The target was a UbiD family decarboxylase domain-containing protein, or possibly one domain of it: MWGTMISAKLLEIMQQAKLPVDFVWCSYEAATCWAVIAIDIVKLAALKTHASDFAAQIAQVVFNSHAGYLIPKLILVSNDIDFSDINQVVWALATRSHPARDHFIFPAIKEFPMVPYLNHGDKILGCGGKAIINCLLAEQYDGKMHATTACFQHSYPKSIKNKVLTNWKNYGFR

The starting design, our first lead, was an 80-residue minibinder: SEEEEEEAIEEFFEKVNRALASWLNSDDEDAFERDLEELMDDLFSRVDRDFVIRYARRRRRRGEPDDDTIFLMQILRYRQ

Predicted structure:
């Protein structure tokens, strides 16, 4: 319920701001510490923007909202990625995000104190950080989407493991 | 009793979900954190931490992970 309600509110506020968002998914595999934002790449190209300006626009809308207060990281993916499949999200993070140019960091922002990596000093100051990680290709901003590149779901086995995925245990109580 | 402790956890989720829904649709500053702290205080006044840990682990084992199980593990870490 927690992640689902936040996802619905994030989608609402971004669509009201005319951002080209198809869906939002607060990944439970990531302990709701990130939200995957599925972007309509046709509408994205119509904006005639680029990653840094788009991230700034999303940050203004989201991180000033109550829903965005609760979520420290946003991951922007194109709508060819199944955002509910954590393996595809991880693949997009690894292969579609430039480590120097596609990570947009917003330091010293008021942060929800339950975020697990905040230390005691962070909680006293009431501050943390927010990030937007762009996994949209430059060609998708320019409207030069290539069908073969966009079809990773068709050329990559759908989660080789629809088998039981139990990443959840990585951080279990003993 | 175990039934009373399970009921307390279920009531906690209902109250948290109502508080979250109200917060997401409001402009109030910082009220949510105080409300959430009060709800957690109430929960742990009624339920042993060890019971909450076992409850979260049983829920995780019964099926696919869900938001509620993740939230329990987060509050246990936050309130240690």
């Amino acid at each position: 319920m927690w992640g689902t309600m936040i996802s619905a509110k994030l989608l609402e506020i971004m669509q009201q701001a005319k951002l080209p968002v198809d869906f939002v998914w607060c990944s439970y595999e990531a302990a709701t510490c990130w939200a995957v934002i599925a972007i309509d790449i046709v509408k994205l190209a119509a904006l005639k923007t680029h990653a840094s300006d788009f991230a700034a626009q999303i940050a203004q809308v989201v991180f000033n909202s109550h829903a965005g207060y609760l979520i420290p990281k946003l991951i922007l993916v194109s709508n060819d990625i199944d955002f509910s499949d954590i393996n595809q999200v991880v693949w997009a993070l690894a292969t579609r995000s430039h480590p120097a140019r596609d990570h947009f960091i917003f330091p010293a922002i008021k942060e929800f104190p339950m975020v697990p990596y905040l230390n005691h000093g962070d909680k006293i100051l009431g501050c943390g950080g927010k990030a937007i990680i762009n996994c949209l290709l430059a060609e998708q901003y320019d409207g030069k989407m290539h069908a073969t590149t966009a079809c990773f779901q068709h050329s990559y086995p759908k989660s080789i493991k629809n088998k039981v995925l139990t990443n959840w245990k990585n951080y279990g109580f003993r | 009793s175990e039934e009373e402790e399970e009921e307390a956890i279920e009531e906690f989720f209902e109250k948290v979900n109502r508080a979250l829904a109200s917060w997401l649709n409001s402009d109030d500053e910082d009220a949510f954190e105080r409300d959430l702290e009060e709800l957690m205080d109430d929960l742990f006044s009624r339920v042993d931490r060890d019971f909450v840990i076992r409850y979260a682990r049983r829920r995780r084992r019964r099926g696919e992970p869900d938001d509620d199980t993740i939230f329990l593990m987060q509050i246990l870490r936050y309130r240690q």

At the site, binder helix 1 lay against the target's N-terminal Met1, Trp2 and Met5 and reached its His66 and Tyr69. Binder helix 2 covered a hydrophobic target patch that included Leu70, Phe112, Pro113 and Met114, while helix 4 ran from the target's N-terminus past its Tyr28 and Ala31 to that same patch. Every structure and outcome you will meet here was computed, and none was measured.

## Candidate 1

D28E+L36Q+D66N+I75M likely made a looser binder than the starting design. Binder Leu36 had rested on target Phe112 and Met114, and glutamine kept only Phe112. A polar amide plausibly suited that greasy surface poorly, despite new contacts from binder Glu28 and Asn66.

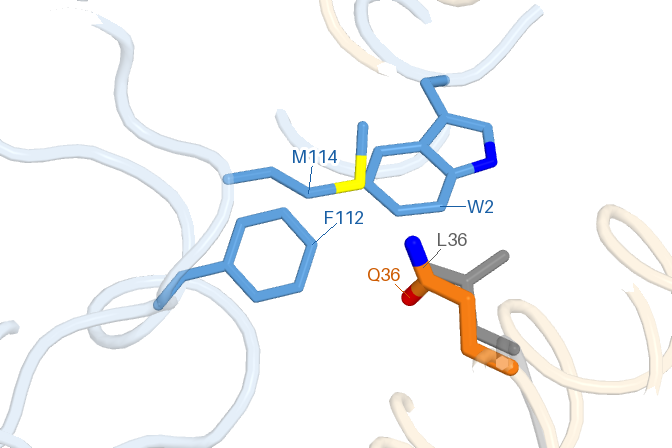
L36Q beside target Trp2, Phe112 and Met114, with the old side chain gray, the new one orange and target residues blue. Each close-up shows one of several predicted models, with close polar atoms joined by dashes; a bond that most other predictions lack is treated as absent in the text.

## Candidate 2

The R60F+P65Y+D67S complex was predicted to hold less tightly than the current lead. Binder Asp67 had hydrogen-bonded to target Met1, Gly3 and Thr4, at a helix start where negative charge is generally welcome. Serine kept only the Met1 bond, and binder position 65 traded target Tyr28 for Phe173.

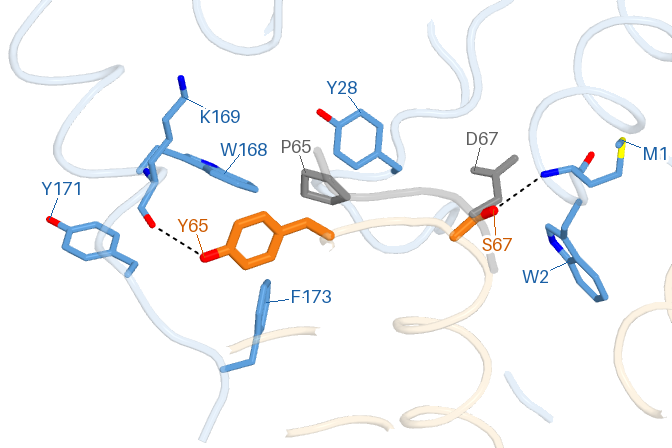
D67S and P65Y, with target residues including Met1, Trp2, Tyr28 and Phe173.

## Candidate 3

For D30E+R57F+Q74N+I75Q, predicted binding was down. Binder Asn74 preserved a hydrogen bond to the backbone of target Ala31 and added Pro116, while binder Gln75 met target Met114. Binder Asn25 lost its bond to target Lys9, but the contacts offered no clear explanation.

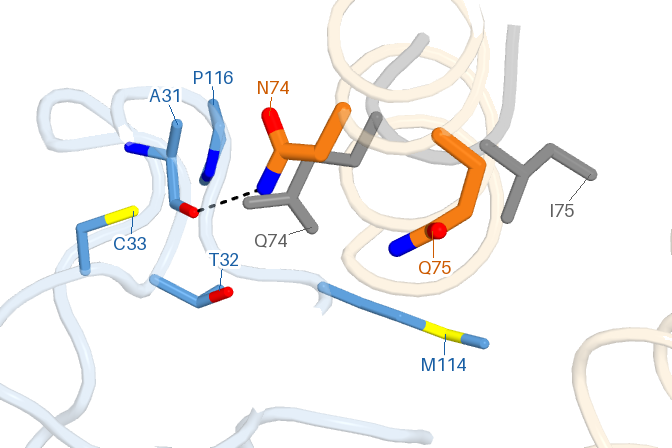
Q74N and I75Q near target Ala31, Met114 and Pro116.

## Candidate 4

The sequence containing V16A+Y78W was computed to bind more loosely. Binder Trp78 retained tyrosine's partners, but the small Ala16 nearly lost touch with target Trp2. Thinner hydrophobic cover may have hurt, as may the loss of binder Asp67's bonds to target Thr4.

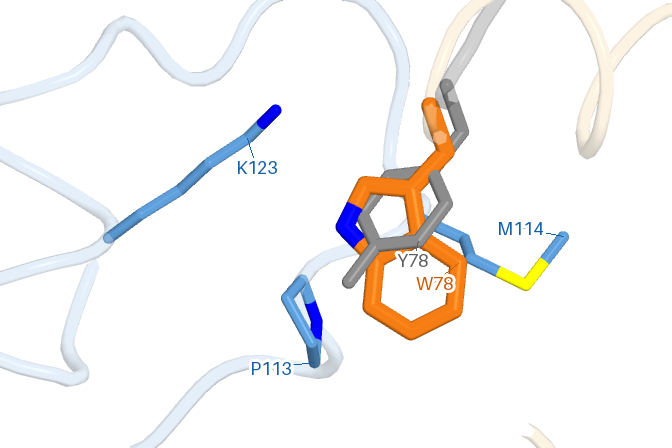
Y78W with target Pro113, Met114 and Lys123.

## Candidate 5

S26G+I70A+I75V likely gave a tighter binder than the current lead. Locally, binder Gly26 gave up a backbone bond to target His66, and binder Ala70 let go of target Ala31. Yet binder Leu20, Trp23 and Leu36 gained target Ile6, Leu70 and Trp2, respectively, so smaller side chains perhaps let the helices settle better. All three mutations were carried forward.

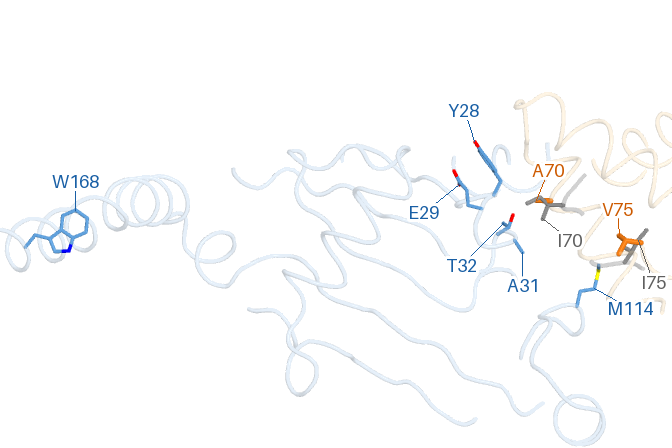
I70A and I75V near target Tyr28, Ala31 and Met114.

## Candidate 6

With E29W+Y78L, the modelled complex held far less tightly than the new lead. Binder Glu29 had hydrogen-bonded to target Tyr69 and paired with the charge of Lys110; tryptophan offered only packing. Binder Leu78 also fell short of target Pro113, and either loss could have mattered.

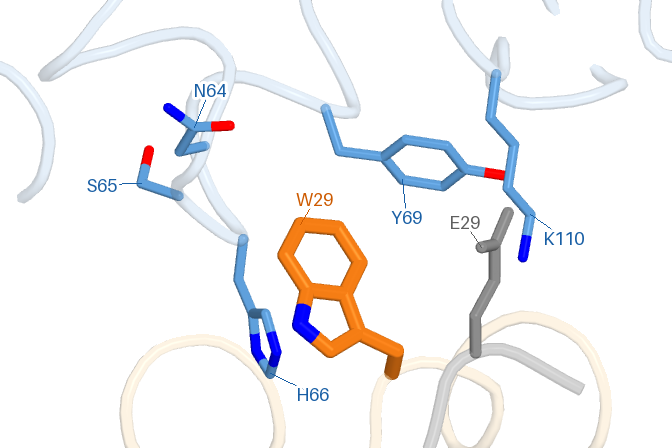
E29W beside target His66, Tyr69 and Lys110.

## Candidate 7

The call for L20V+F32M+D66Y+Y78L was a drop in predicted binding. Shortening binder Leu20 surrendered target Met5 and Ile6, binder Met32 lacked phenylalanine's contact with target Trp2, and binder Leu78 again missed target Pro113. These hydrophobic losses apparently outweighed new packing from binder Tyr66.

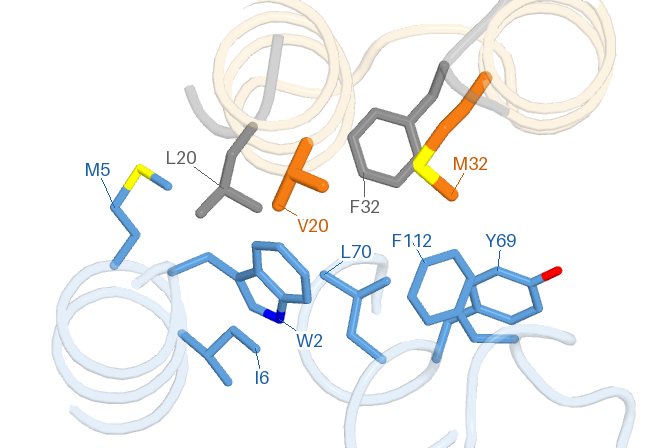
L20V and F32M among target Trp2, Met5, Ile6 and Leu70.

## Candidate 8

The sequence carrying D68T+Y78A was expected to bind far more loosely. Alanine removed the binder ring that had covered target Pro113 and Met114, and threonine lost binder Asp68's hydrogen bond to the backbone of target Met1. We cannot separate the two effects.

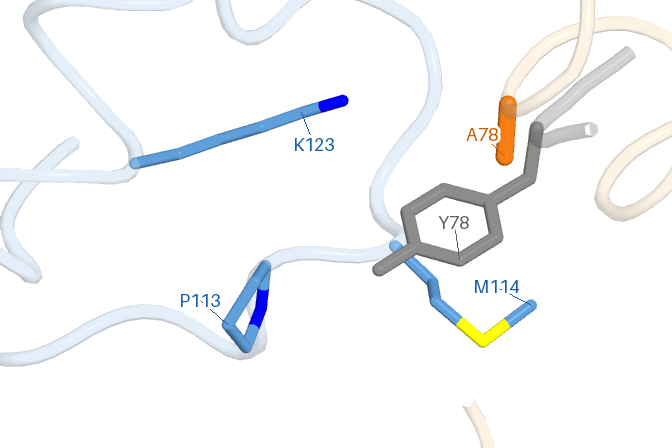
Y78A opposite target Pro113, Met114 and Lys123.

## Candidate 9

V16K+E29K likely left the binder neither tighter nor looser, and the current lead stayed. Binder Lys16 still touched target Trp2, presumably through its hydrocarbon stem. Binder Lys29 leaned on target Tyr69 without the former hydrogen bond or the salt bridge to Lys110, suggesting that neither was essential.

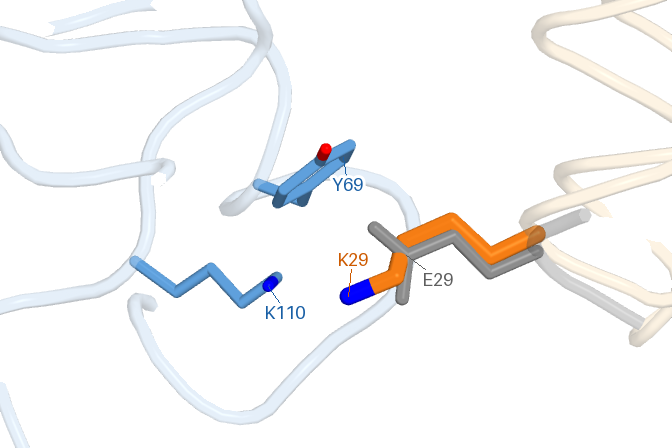
E29K with target Tyr69 and Lys110.

## Candidate 10

The W23E+A70I complex was predicted to be less tight than the current lead. Binder Trp23 had spanned target His66, Tyr69 and Leu70, whereas glutamate reached only His66, probably a poor substitute for a broad ring. Restoring binder Ile70 also exchanged target Tyr28 for Ala31.

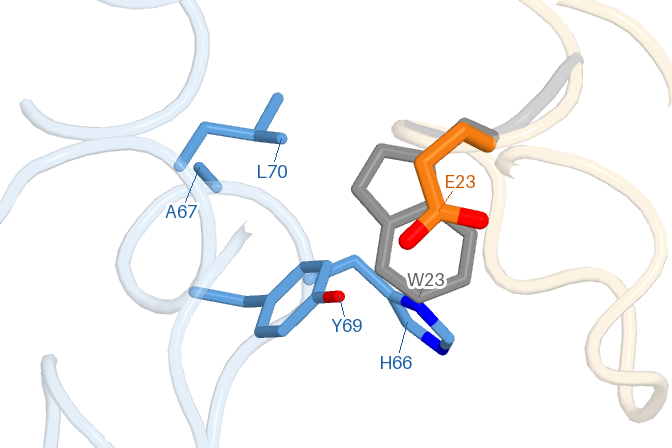
W23E against target His66, Ala67, Tyr69 and Leu70.

## Candidate 11

For L20F+F32Y+A70K+R77K, computed binding was sharply down. The binder could not be placed reliably, so its new contacts were unknown. Its Leu20 and Phe32 had both sat against target Trp2, making crowding there one guess.

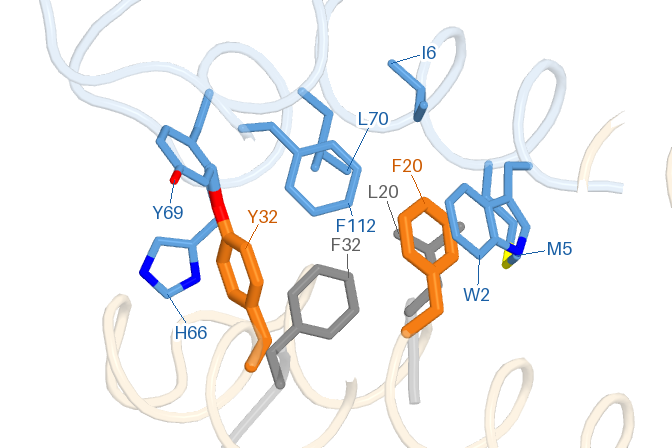
L20F and F32Y with target Trp2, Met5, Ile6 and Leu70.

## Candidate 12

The sequence containing D68W+A70Y+F71H+Y78M was modelled as binding more loosely. Binder Trp68 exchanged a hydrogen bond to target Met1 for contact with Trp2. Binder His71 lost target Trp2 and Met114, and binder Tyr70 and Met78 found no lasting partners, so helix 4 seemed to lose much of its grip.

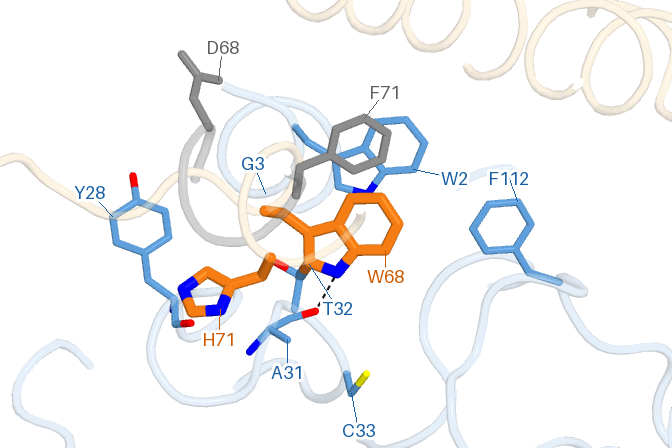
F71H and D68W near target Trp2, Gly3 and Ala31.

## Candidate 13

D27G+D67P+R77P likely loosened binding relative to the current lead. Binder Pro67 touched target Tyr28 in place of aspartate's partners, Met1, Gly3 and Thr4. Binder Pro77 still met target Pro116, but proline lacks a backbone amide hydrogen and may have disturbed helix 4.

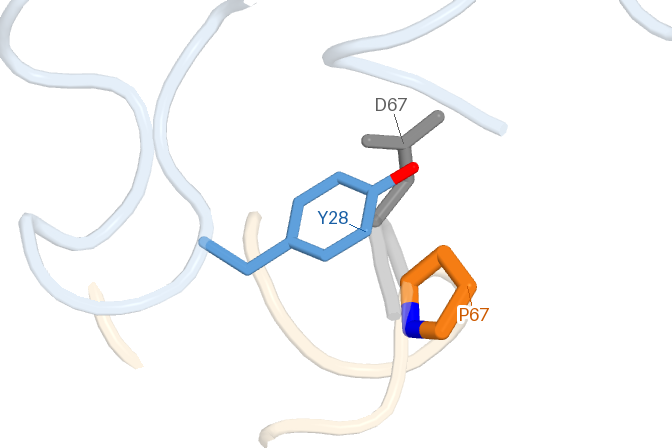
D67P beside target Tyr28, with the old binder laid onto the new pose.

## Candidate 14

The P65Y+F71L complex was predicted to hold more tightly than the current lead. Binder Tyr65 kept target Tyr28, and binder Leu71 kept target Trp2 while releasing Met114. Binder Asn17, Asp67 and Asp68 gained hydrogen bonds to the target's N-terminal backbone, perhaps because leucine allowed a closer approach. Both mutations were carried forward.

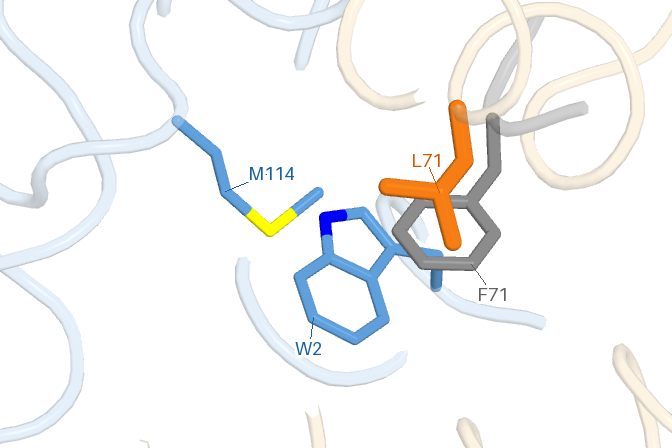
F71L with target Trp2 and Met114.

## Candidate 15

The call for W23F+Q74F+R77F was a steep fall in predicted binding. Each phenylalanine still packed, but binder positions 23, 74 and 77 lost hydrogen bonds to the backbones of target His66, Ala31 and Pro116, respectively. Rings without hydrogen-bond donors may have left those groups unsatisfied.

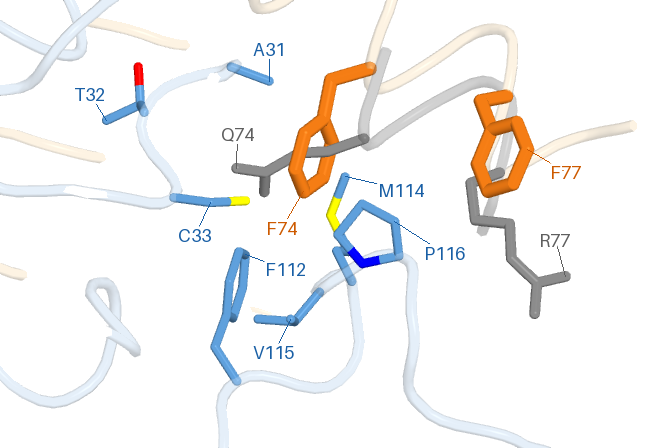
Q74F and R77F near target Ala31, Met114 and Pro116.

## Candidate 16

The sequence carrying G26T+Q74Y was computed to bind much more loosely. Binder Tyr74 kept the bond to target Ala31 and added contacts including target Trp2, Cys33 and Phe112. Meanwhile binder Trp23, Glu29 and Asp67 each lost a hydrogen bond, so accommodating the ring may have shifted the wider interface.

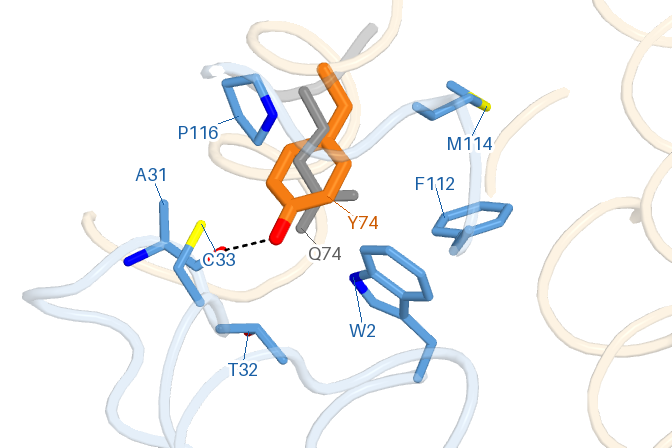
Q74Y among target Trp2, Ala31, Cys33, Phe112 and Pro116.

## Candidate 17

E33L+R60K+D67S+Q74L likely made a tighter binder than the current lead. Binder Leu33 traded a hydrogen bond to target Tyr69 for packing against Phe112, keeping Pro113. Binder Leu74 gave up its hydrogen bond too, lying against target Ala31 and Pro116. Better hydrophobic matching plausibly helped, since binder Ser67 bonded only to target Gly3 and binder Lys60 stayed off the interface. All four mutations were carried forward.

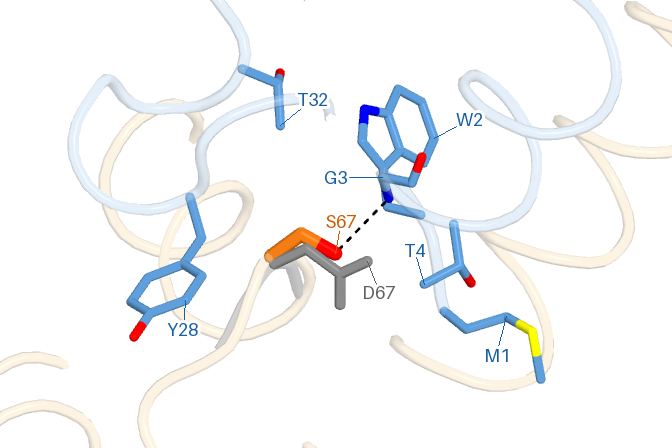
D67S beside target Met1, Trp2, Gly3 and Thr4.

## Candidate 18

With L24M+G26A+D27Y+L33M, the modelled complex held less tightly than the current lead. Binder Met24 left target Met5 and picked up Ile6 and His66, while binder Trp23 lost target Leu70. The other mutated positions kept much the same contacts, so disturbed helix 1 packing was a possible cause.

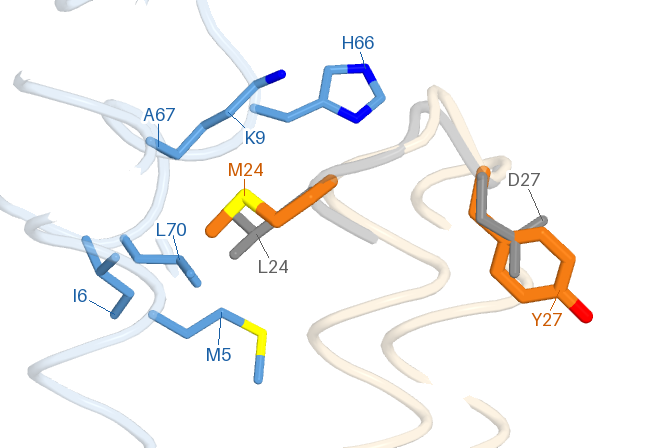
L24M and D27Y near target Met5, Ile6, Lys9 and His66.

## What the predictions favored

The best design overall was candidate 17: SEEEEEEAIEEFFEKVNRALASWLNGDDEDAFLRDLEELMDDLFSRVDRDFVIRYARRRKRRGEYDSDTALLMLVLRYRQ

It carried S26G+E33L+R60K+P65Y+D67S+I70A+F71L+Q74L+I75V and was predicted to bind far better than the start, with a confidently modelled interface.

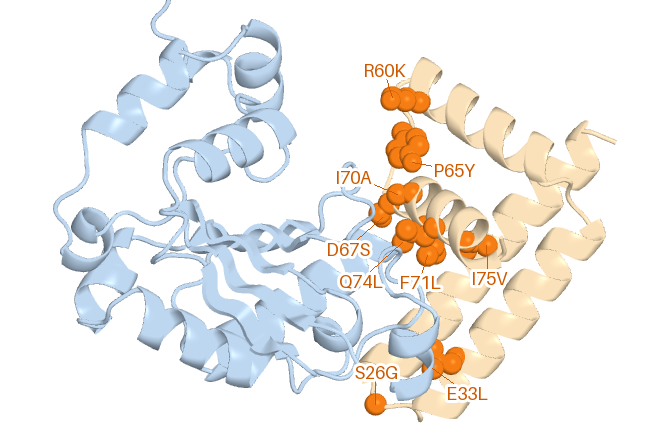
The final complex, with the target pale blue, the binder pale orange and side chains that differ from the start as orange spheres.

So what did this target want? Mutations always came in groups, and P65Y and D67S each appeared in both a gain and a loss, so preferences at single positions remain inferences.

The predictions favored hydrophobic cover of the target's N-terminal helix by binder Val16, Leu20, Leu24 and Leu71, with polar Asn17, Ser67 and Asp68 bonding to the target backbone nearby. They favored binder Trp23 across target His66, Tyr69 and Leu70, supported by binder Phe32. Against the target loop from Phe112 to Pro116, they favored leucines at binder positions 33, 36 and 74, together with Arg77 and Tyr78. Small residues at binder positions 26 and 70 accompanied a gain, while the salt bridge from binder Glu29 looked dispensable.

Predicted binding fell in every candidate that replaced binder Leu20, Trp23 or Tyr78, and it fell sharply in both with an aromatic ring at position 74. The predictions also argued against a polar residue at binder position 36 and prolines in helix 4. Overall, they favored moderately sized side chains that fitted the surface over bulky ones that simply touched more of it.